Reading a minibinder's interface, mutation by mutation

The starting design is a 90-residue helical minibinder modelled against a bacterial enzyme, 2-amino-4-hydroxy-6-hydroxymethyldihydropteridine pyrophosphokinase. Nothing here has been made or tested in a laboratory: every structure and every effect on binding is a prediction.

Target sequence: MARCFIGLGSNLGDKLLNIKRALELLSKEDHVSLKGVSPLYCTSPVGPQDQDWFINCVCSIETSLEPLKLLKAILSVEEKMGRVRERPWGPRIIDLDVLFYDELVYSSPELSIPHPEAHKRAFVLIPLMDLVPDLFHPVLKRSVKELFNEMELGVQKIIYLGSLC

Starting binder: MKKKDWREKYLKYVMNNFPNMSDEEKMEFIKLYLKQAISFQEDYKPKKVKKLRELLEKVEKKELTSEELVELLEEILEIVHNEDYEEEEQ

Folding the sequences together gives this model.
């Protein structure tokens, strides 16, 4: 069983409902056990300011799936929630990202673990501080707490909303 | 534990950027935060939402100084992070 951390984000529709539904679907995936969910955060768009804000969180799971099969399970959740097939660039109601898979370092055209941007994103590190501040980044050789403390503060605003339970 | 944890982590990130914003940006951020927090909580935390709505009315009716906006953000953060708010207002 591997311990994994999954980033969740939504910036379209009923964002809170989208996060709840994605967590429910993920918990129903074979060989996946949902173990924890961080508080939710509302986060400002990076870049163009005419985008809507996101709701972001991180969850922890345990899984017997190998990395590429885990990716397939996650993509299946996104597909079940996505309905806009007529527009290739249409809005996405949910994004799921594999952030960590134990201390594995893995790289393929489809998947990089740890997520190559995880240490640069406040909307990833802040929820990870809630769940596992001592989580070790196997490439950077730093804990999540150390990465957060060393992070350069950007212009993104990140607002605590609360916990789902 | 909860107040200490969110103050160390969250205030480091949010409050380090907030004082350097223009007064207009601070006001817009405060209004947005209040609206988002109210929307997130309104079906679950009626006492918290009532307080947040009172703060939103205050901000919408009165121009606040930069220092007053920083103090207000701290108050909002304490309210939003207080998971026992509904019980304390019994």

The binder's first, second and fourth helices gather around the target strand running from Ile158 to Gly162. The first also reaches neighbouring target helices and the loop around Leu153. Each variant mutates the reference, meaning the best binder so far, and is compared with it.

What is the predicted consequence of lysine in place of both Asn16 and Leu32, tryptophan in place of Tyr33, and tyrosine in place of His81? The old residues touch the target's Leu153, Trp53, Ile159 and Tyr160, respectively.

Result: Enhanced binding is predicted, and this variant becomes the reference. All the old contacts survive. Lys32 also reaches the target's Ile159, and Trp33 adds a hydrogen bond to the backbone of its Tyr160. An indole can both cover a greasy surface and donate such a bond, which may help, though the credit belongs to the mutations together.

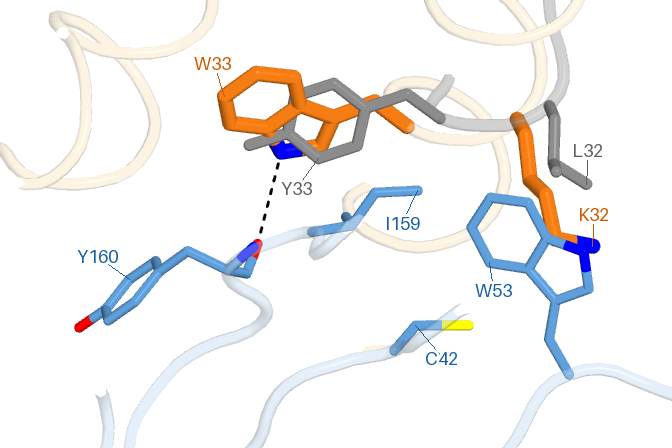
Tryptophan in place of Tyr33 and lysine in place of Leu32, with old side chains gray, new ones orange and the target's Trp53, Ile159 and Tyr160 blue. Throughout, dashed lines are the polar contacts of just the one model drawn; the discussion ignores those that don't recur across predictions.

Would phenylalanine in place of Tyr10, with serine in place of Phe40, strengthen, weaken or preserve binding? Tyr10, in the first helix, lies against the target's Tyr41, Ile126, Ile158 and Tyr160, hydrogen-bonding to the backbone of the latter two. Phe40, in the second, covers the target's Leu16, Leu40, Leu161 and Gly162.

Result: It weakens binding greatly, by this estimate, and the reference stays. The binder cannot be placed reliably. Losing a hydrogen-bonding hydroxyl or a large hydrophobic ring could each be responsible.

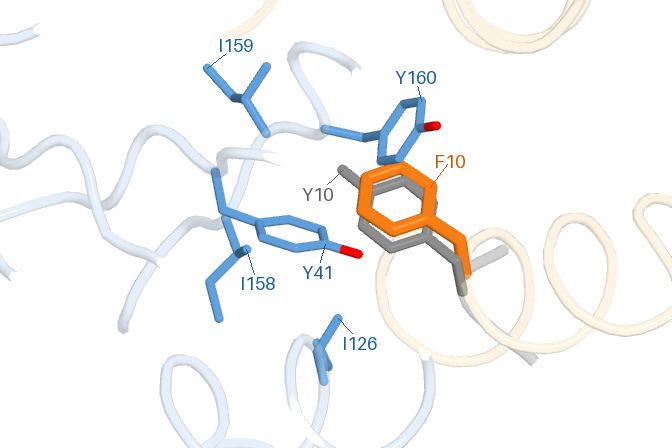
Phenylalanine in place of Tyr10, near the target's Tyr41, Ile126, Ile158 and Tyr160.

Is there any binding penalty from proline in place of Lys3 and leucine in place of Lys9? Lys3, in the opening loop, has no lasting contact with the target, while Lys9, in the first helix, touches its Met129.

Result: None; a bonus is predicted, and both mutations are kept. Pro3 makes no regular contact either, but Leu9 meets the target's Met129, Lys145 and Phe148. This largely greasy patch, with a positive charge at its edge, plausibly suits leucine better than lysine.

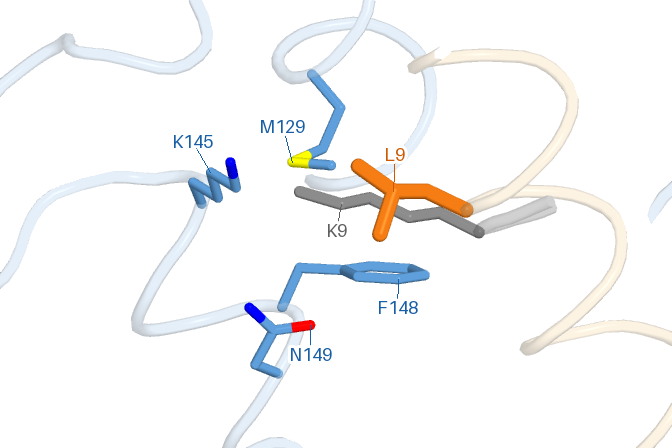
Leucine in place of Lys9, beside the target's Met129, Lys145 and Phe148.

Does phenylalanine in place of Val14, with serine in place of Phe40, leave binding unchanged? Val14, in the first helix, only grazes the target's Ile158. Phe40's patch on the target now extends to Ser163 and Leu164.

Result: No, predicted binding falls sharply, and the variant is dropped. Again no dependable arrangement emerges. Ser40 is common to both collapses, which casts suspicion on it, though the bulky Phe14 could also crowd the interface.

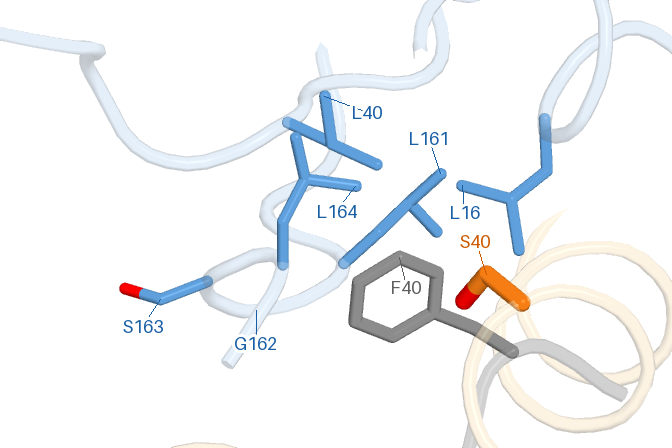
Serine in place of Phe40, near the target's Leu16, Leu40 and Leu161.

Suppose we put valine in place of Tyr10, leucine in place of both Lys32 and Glu83, and methionine in place of Val80. On the target, Tyr10 bonds to the strand backbone, Lys32 touches Trp53 and Ile159, Val80 touches Tyr160, and Glu83 brushes Ser163. Is binding predicted to drop?

Result: Yes, it is predicted to drop steeply, so the reference stands. The binder's position is too uncertain to read contacts from. Valine has neither tyrosine's reach nor its hydroxyl, a likely cost, but the other mutations may contribute.

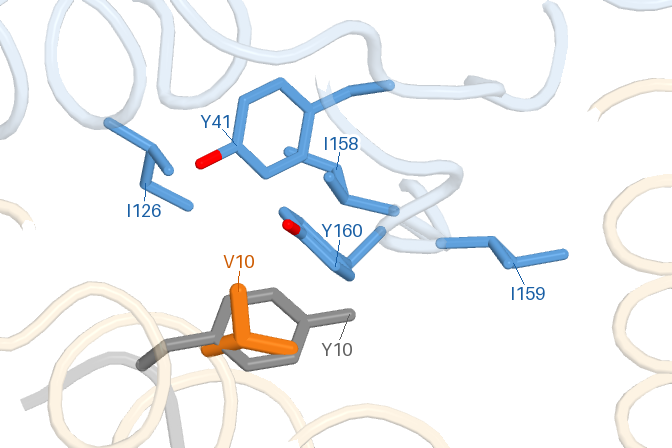
Valine in place of Tyr10, near the target's Ile126, Ile158 and Tyr160.

What follows for binding from tyrosine in place of Leu77 and threonine in place of Val80? Both old residues sit in the fourth helix, against the target's Tyr160.

Result: Reduced binding is predicted, and neither mutation is kept. Both new residues still touch that tyrosine, so the contacts do not explain the loss. Perhaps its ring prefers nonpolar neighbours.

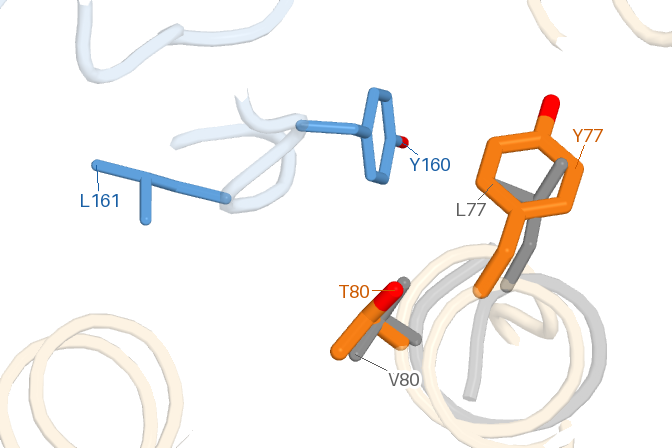
Tyrosine in place of Leu77 and threonine in place of Val80, by the target's Tyr160.

What is your best estimate for threonine in place of Asn20, tyrosine in place of Phe29, methionine in place of Trp33, and arginine in place of Tyr81? Asn20 has no regular target partner. Phe29 lies on the target's Lys157 and Ile159, Trp33 touches its Ile159 and bonds to its Tyr160 backbone, and Tyr81 rests against Tyr160.

Result: Binding weakens, by this estimate, and the reference is retained. Tyr29 and the binder's Glu83 gain hydrogen bonds to the target's Ile158 backbone and Tyr160, respectively. However, Met33 lacks tryptophan's bond, Arg81 only skims Tyr160, and Leu77 loses touch with it. The looser fit there may outweigh the gains.

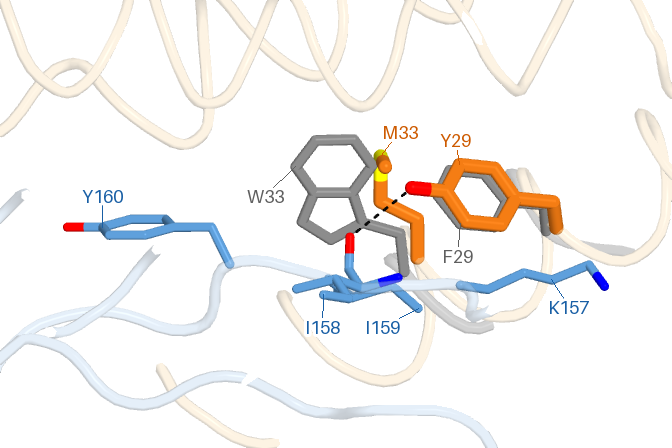
Tyrosine in place of Phe29 and methionine in place of Trp33, along the target's Lys157 to Tyr160.

Is there a cost to tryptophan in place of Lys32, tyrosine in place of Leu77, threonine in place of Val80, and leucine in place of Tyr81? Lys32 touches the target's Trp53 and Ile159, and the others surround its Tyr160.

Result: Yes, a heavy predicted penalty, and the variant is discarded. Trp32 additionally reaches the target's Cys42, and Thr80 and Leu81 still touch its Tyr160, but Tyr77 loses contact. The binder's Trp6, Leu9 and Gln41 also each lose an interaction, suggesting that the mutations together shift how it sits.

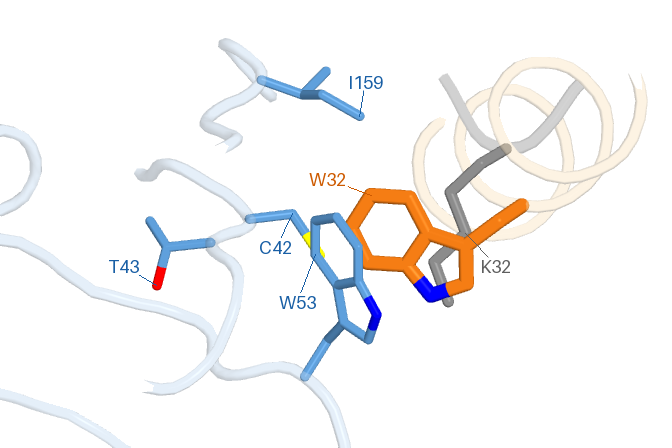
Tryptophan in place of Lys32, beside the target's Cys42, Trp53 and Ile159.

Does binding hold steady with glutamate in place of Met1 and leucine in place of Phe40? Met1 has no lasting target contact, while Phe40 spans the target's Leu16, Leu40 and Leu161 through Leu164.

Result: No, predicted binding goes far down, and the reference stays. Leu40 keeps much of the patch but misses the target's Ser163 and Leu164, and the binder's Tyr13 loses a hydrogen bond to the target's Gln156 backbone. With Glu1 making no regular contact, the likelier cause is that leucine cannot cover what a broad ring does.

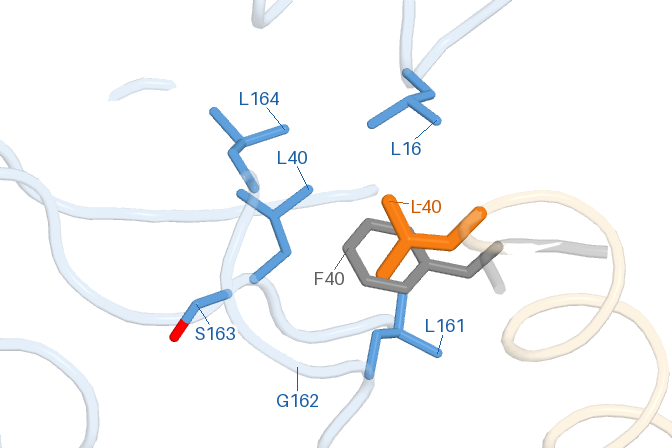
Leucine in place of Phe40, near the target's Leu16, Leu40 and Leu161 to Leu164.

Assume serine in place of Trp6 and asparagine in place of Glu63. Trp6, in the first helix, lies against the target's Tyr41, Ile126, Met129 and Asp130, while Glu63 sits in a loop with no regular target partner. Is binding predicted to drop?

Result: No, it is predicted to rise, and this becomes the reference. Ser6 gives up the broad contact but hydrogen-bonds to the target's Asp130, and Tyr10 now also touches its Ile159. A small hydroxyl may suit the acidic neighbour better than a bulky ring, although a contribution from Asn63 cannot be excluded.

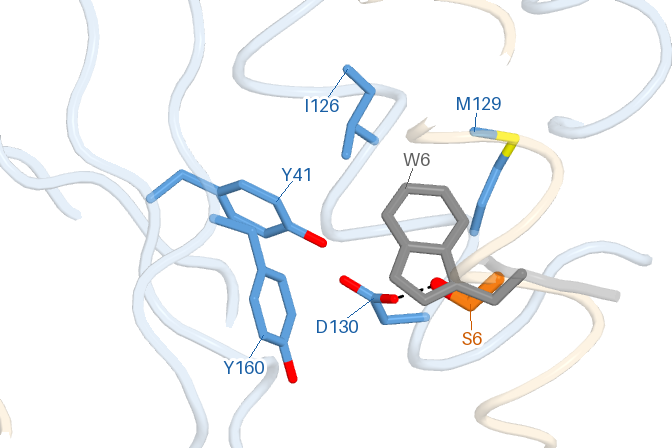
Serine in place of Trp6, near the target's Met129 and Asp130.

How would you summarise the effect of leucine in place of Tyr13? This first-helix tyrosine sits among the target's Ala122, Ile126, Phe148 and Ile158, and hydrogen-bonds to the backbone of its Gln156.

Result: Reduced binding is predicted, so tyrosine stays. Leu13 touches the target's Ile126, Phe148, Met151 and Leu153, but loses Ala122, Ile158 and the hydrogen bond. This lone mutation suggests that the pocket rewards a long aromatic side chain with a polar tip.

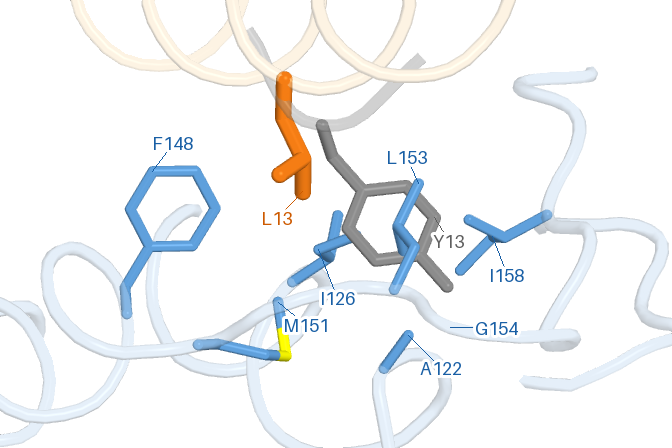
Leucine in place of Tyr13, among the target's Ala122, Ile126, Phe148 and Ile158.

Do you expect glutamine in place of Asn17, with arginine in place of Lys45, to strengthen, weaken or preserve binding? Asn17, in the first helix, touches the target's Leu153 and bonds to its Gly154 backbone. Lys45, in a loop, has no lasting target contact.

Result: It strengthens binding, by this estimate, and both mutations carry forward. Gln17 bonds to the target's backbone at Gln156 as well as Gly154, probably thanks to its extra length. Arg45 finds no regular partner, so its share is unclear.

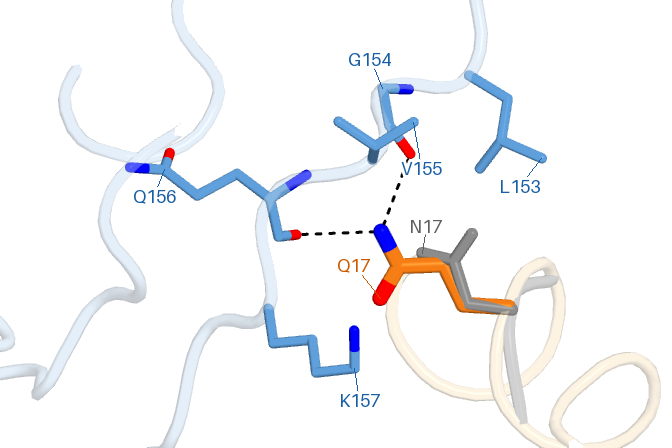
Glutamine in place of Asn17, by the target's Gly154 and Gln156.

Any penalty from methionine in place of Lys12, leucine in place of Phe29, isoleucine in place of Gln36, and phenylalanine in place of Tyr81? On the target, Lys12 hydrogen-bonds to Asn149, Phe29 touches Lys157 and Ile159, Gln36 meets Cys42, and Tyr81 meets Tyr160.

Result: Yes, a penalty is predicted, and the reference is unchanged. Met12 loses contact, while the other new residues keep their partners and Ile36 adds the target's Leu161. Elsewhere, Trp33 loses its backbone bond, and Tyr10 and Lys32 leave the target's Ile159. A looser hold on the strand is a plausible cause.

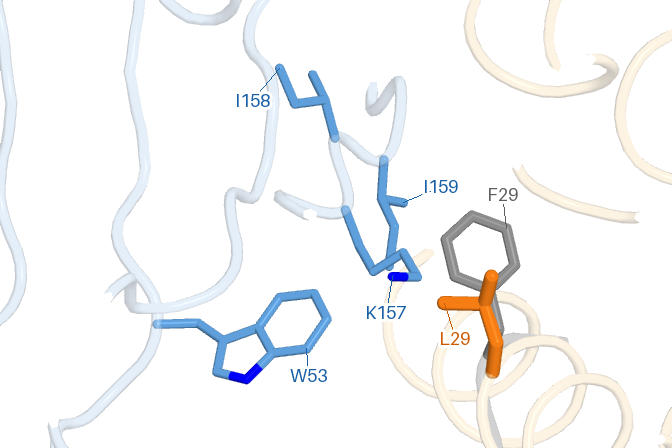
Leucine in place of Phe29, beside the target's Lys157 and Ile159.

Is binding unaffected by alanine in place of Tyr10 and phenylalanine in place of Tyr13? Both tyrosines touch the target's Ile126 and Ile158. Tyr10 bonds to the target's backbone at Ile158 and Tyr160, and Tyr13 at Gln156.

Result: No, predicted binding plunges, and the variant is set aside. Ala10 scarcely reaches the target's Tyr41 and Ile126. Phe13 makes broad contact, but the backbone bonds from both positions are gone. A new salt bridge from Lys32 to the target's Asp52 apparently cannot make up for the losses.

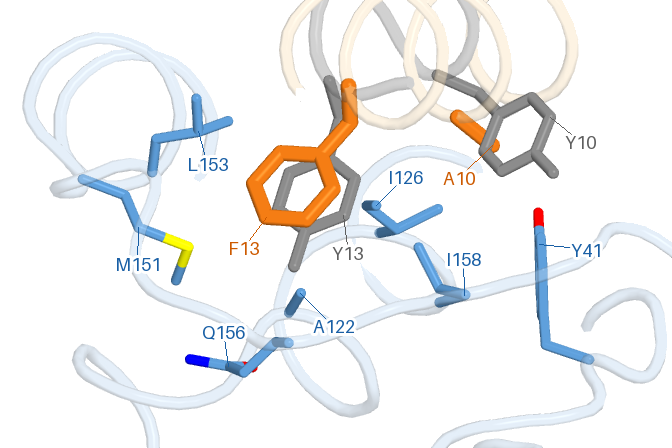
Alanine in place of Tyr10 and phenylalanine in place of Tyr13, near the target's Tyr41, Ile126, Gln156 and Ile158.

Imagine asparagine in place of Gln41, a second-helix residue that hydrogen-bonds to the backbone of the target's Leu161. Is binding predicted to drop?

Result: No, it is predicted to rise, and the mutation is kept. The shorter Asn41 gives up the bond and only brushes that leucine. Tyr13 gains contact with the target's Leu153 and Trp33 with its Tyr160, while Tyr10 loses its Ile159 and Lys12 its Asn149. The binder may settle differently, but these contacts offer no clear explanation.

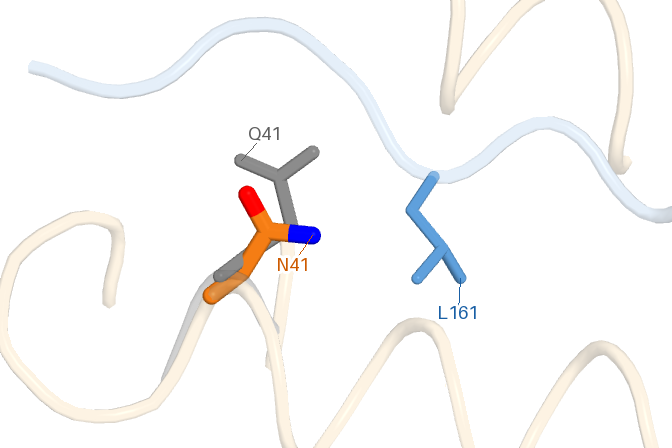
Asparagine in place of Gln41, next to the target's Leu161.

This variant is the best overall. It is predicted to bind far better than the starting design, and its interface is modelled with confidence.

Final binder: MKPKDSRELYLKYVMKQFPNMSDEEKMEFIKKWLKQAISFNEDYRPKKVKKLRELLEKVEKKNLTSEELVELLEEILEIVYNEDYEEEEQ

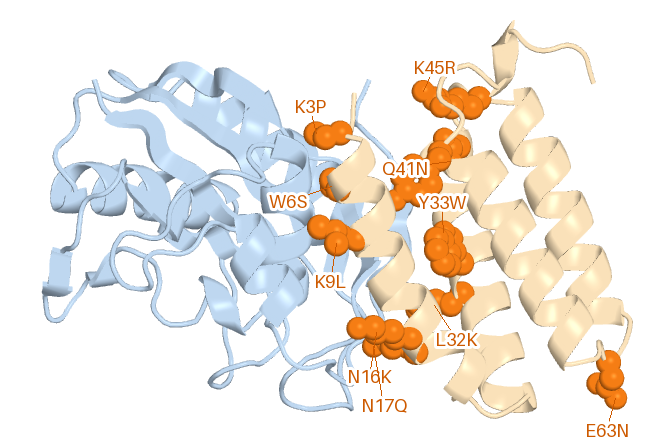
The whole final complex, with the target pale blue, the binder pale orange and side chains that differ from the start as orange spheres.

The predictions favor a binder that pairs hydrophobic contact with hydrogen bonds to the target's exposed backbone from Gly154 to Tyr160. Binder Tyr10, Tyr13 and Trp33 supply both, and Gln17 adds bonds to the loop. They also favor a broad aromatic ring at binder position 40, over the target's Leu16, Leu40 and Leu161. Only for Tyr13 among these is the evidence from a lone mutation.

Around that core, the favored binder has leucine at position 9 by the target's Met129 and Phe148, a small hydroxyl at 6 by its Asp130, and Phe29 and Lys32 over its Ile159. Val80 and Tyr81 flank the target's Tyr160, and asparagine is preferred to glutamine at binder position 41. The predictions discourage shrinking the core aromatics, removing the hydroxyls of Tyr10 and Tyr13, or combining tyrosine at 77 with threonine at 80.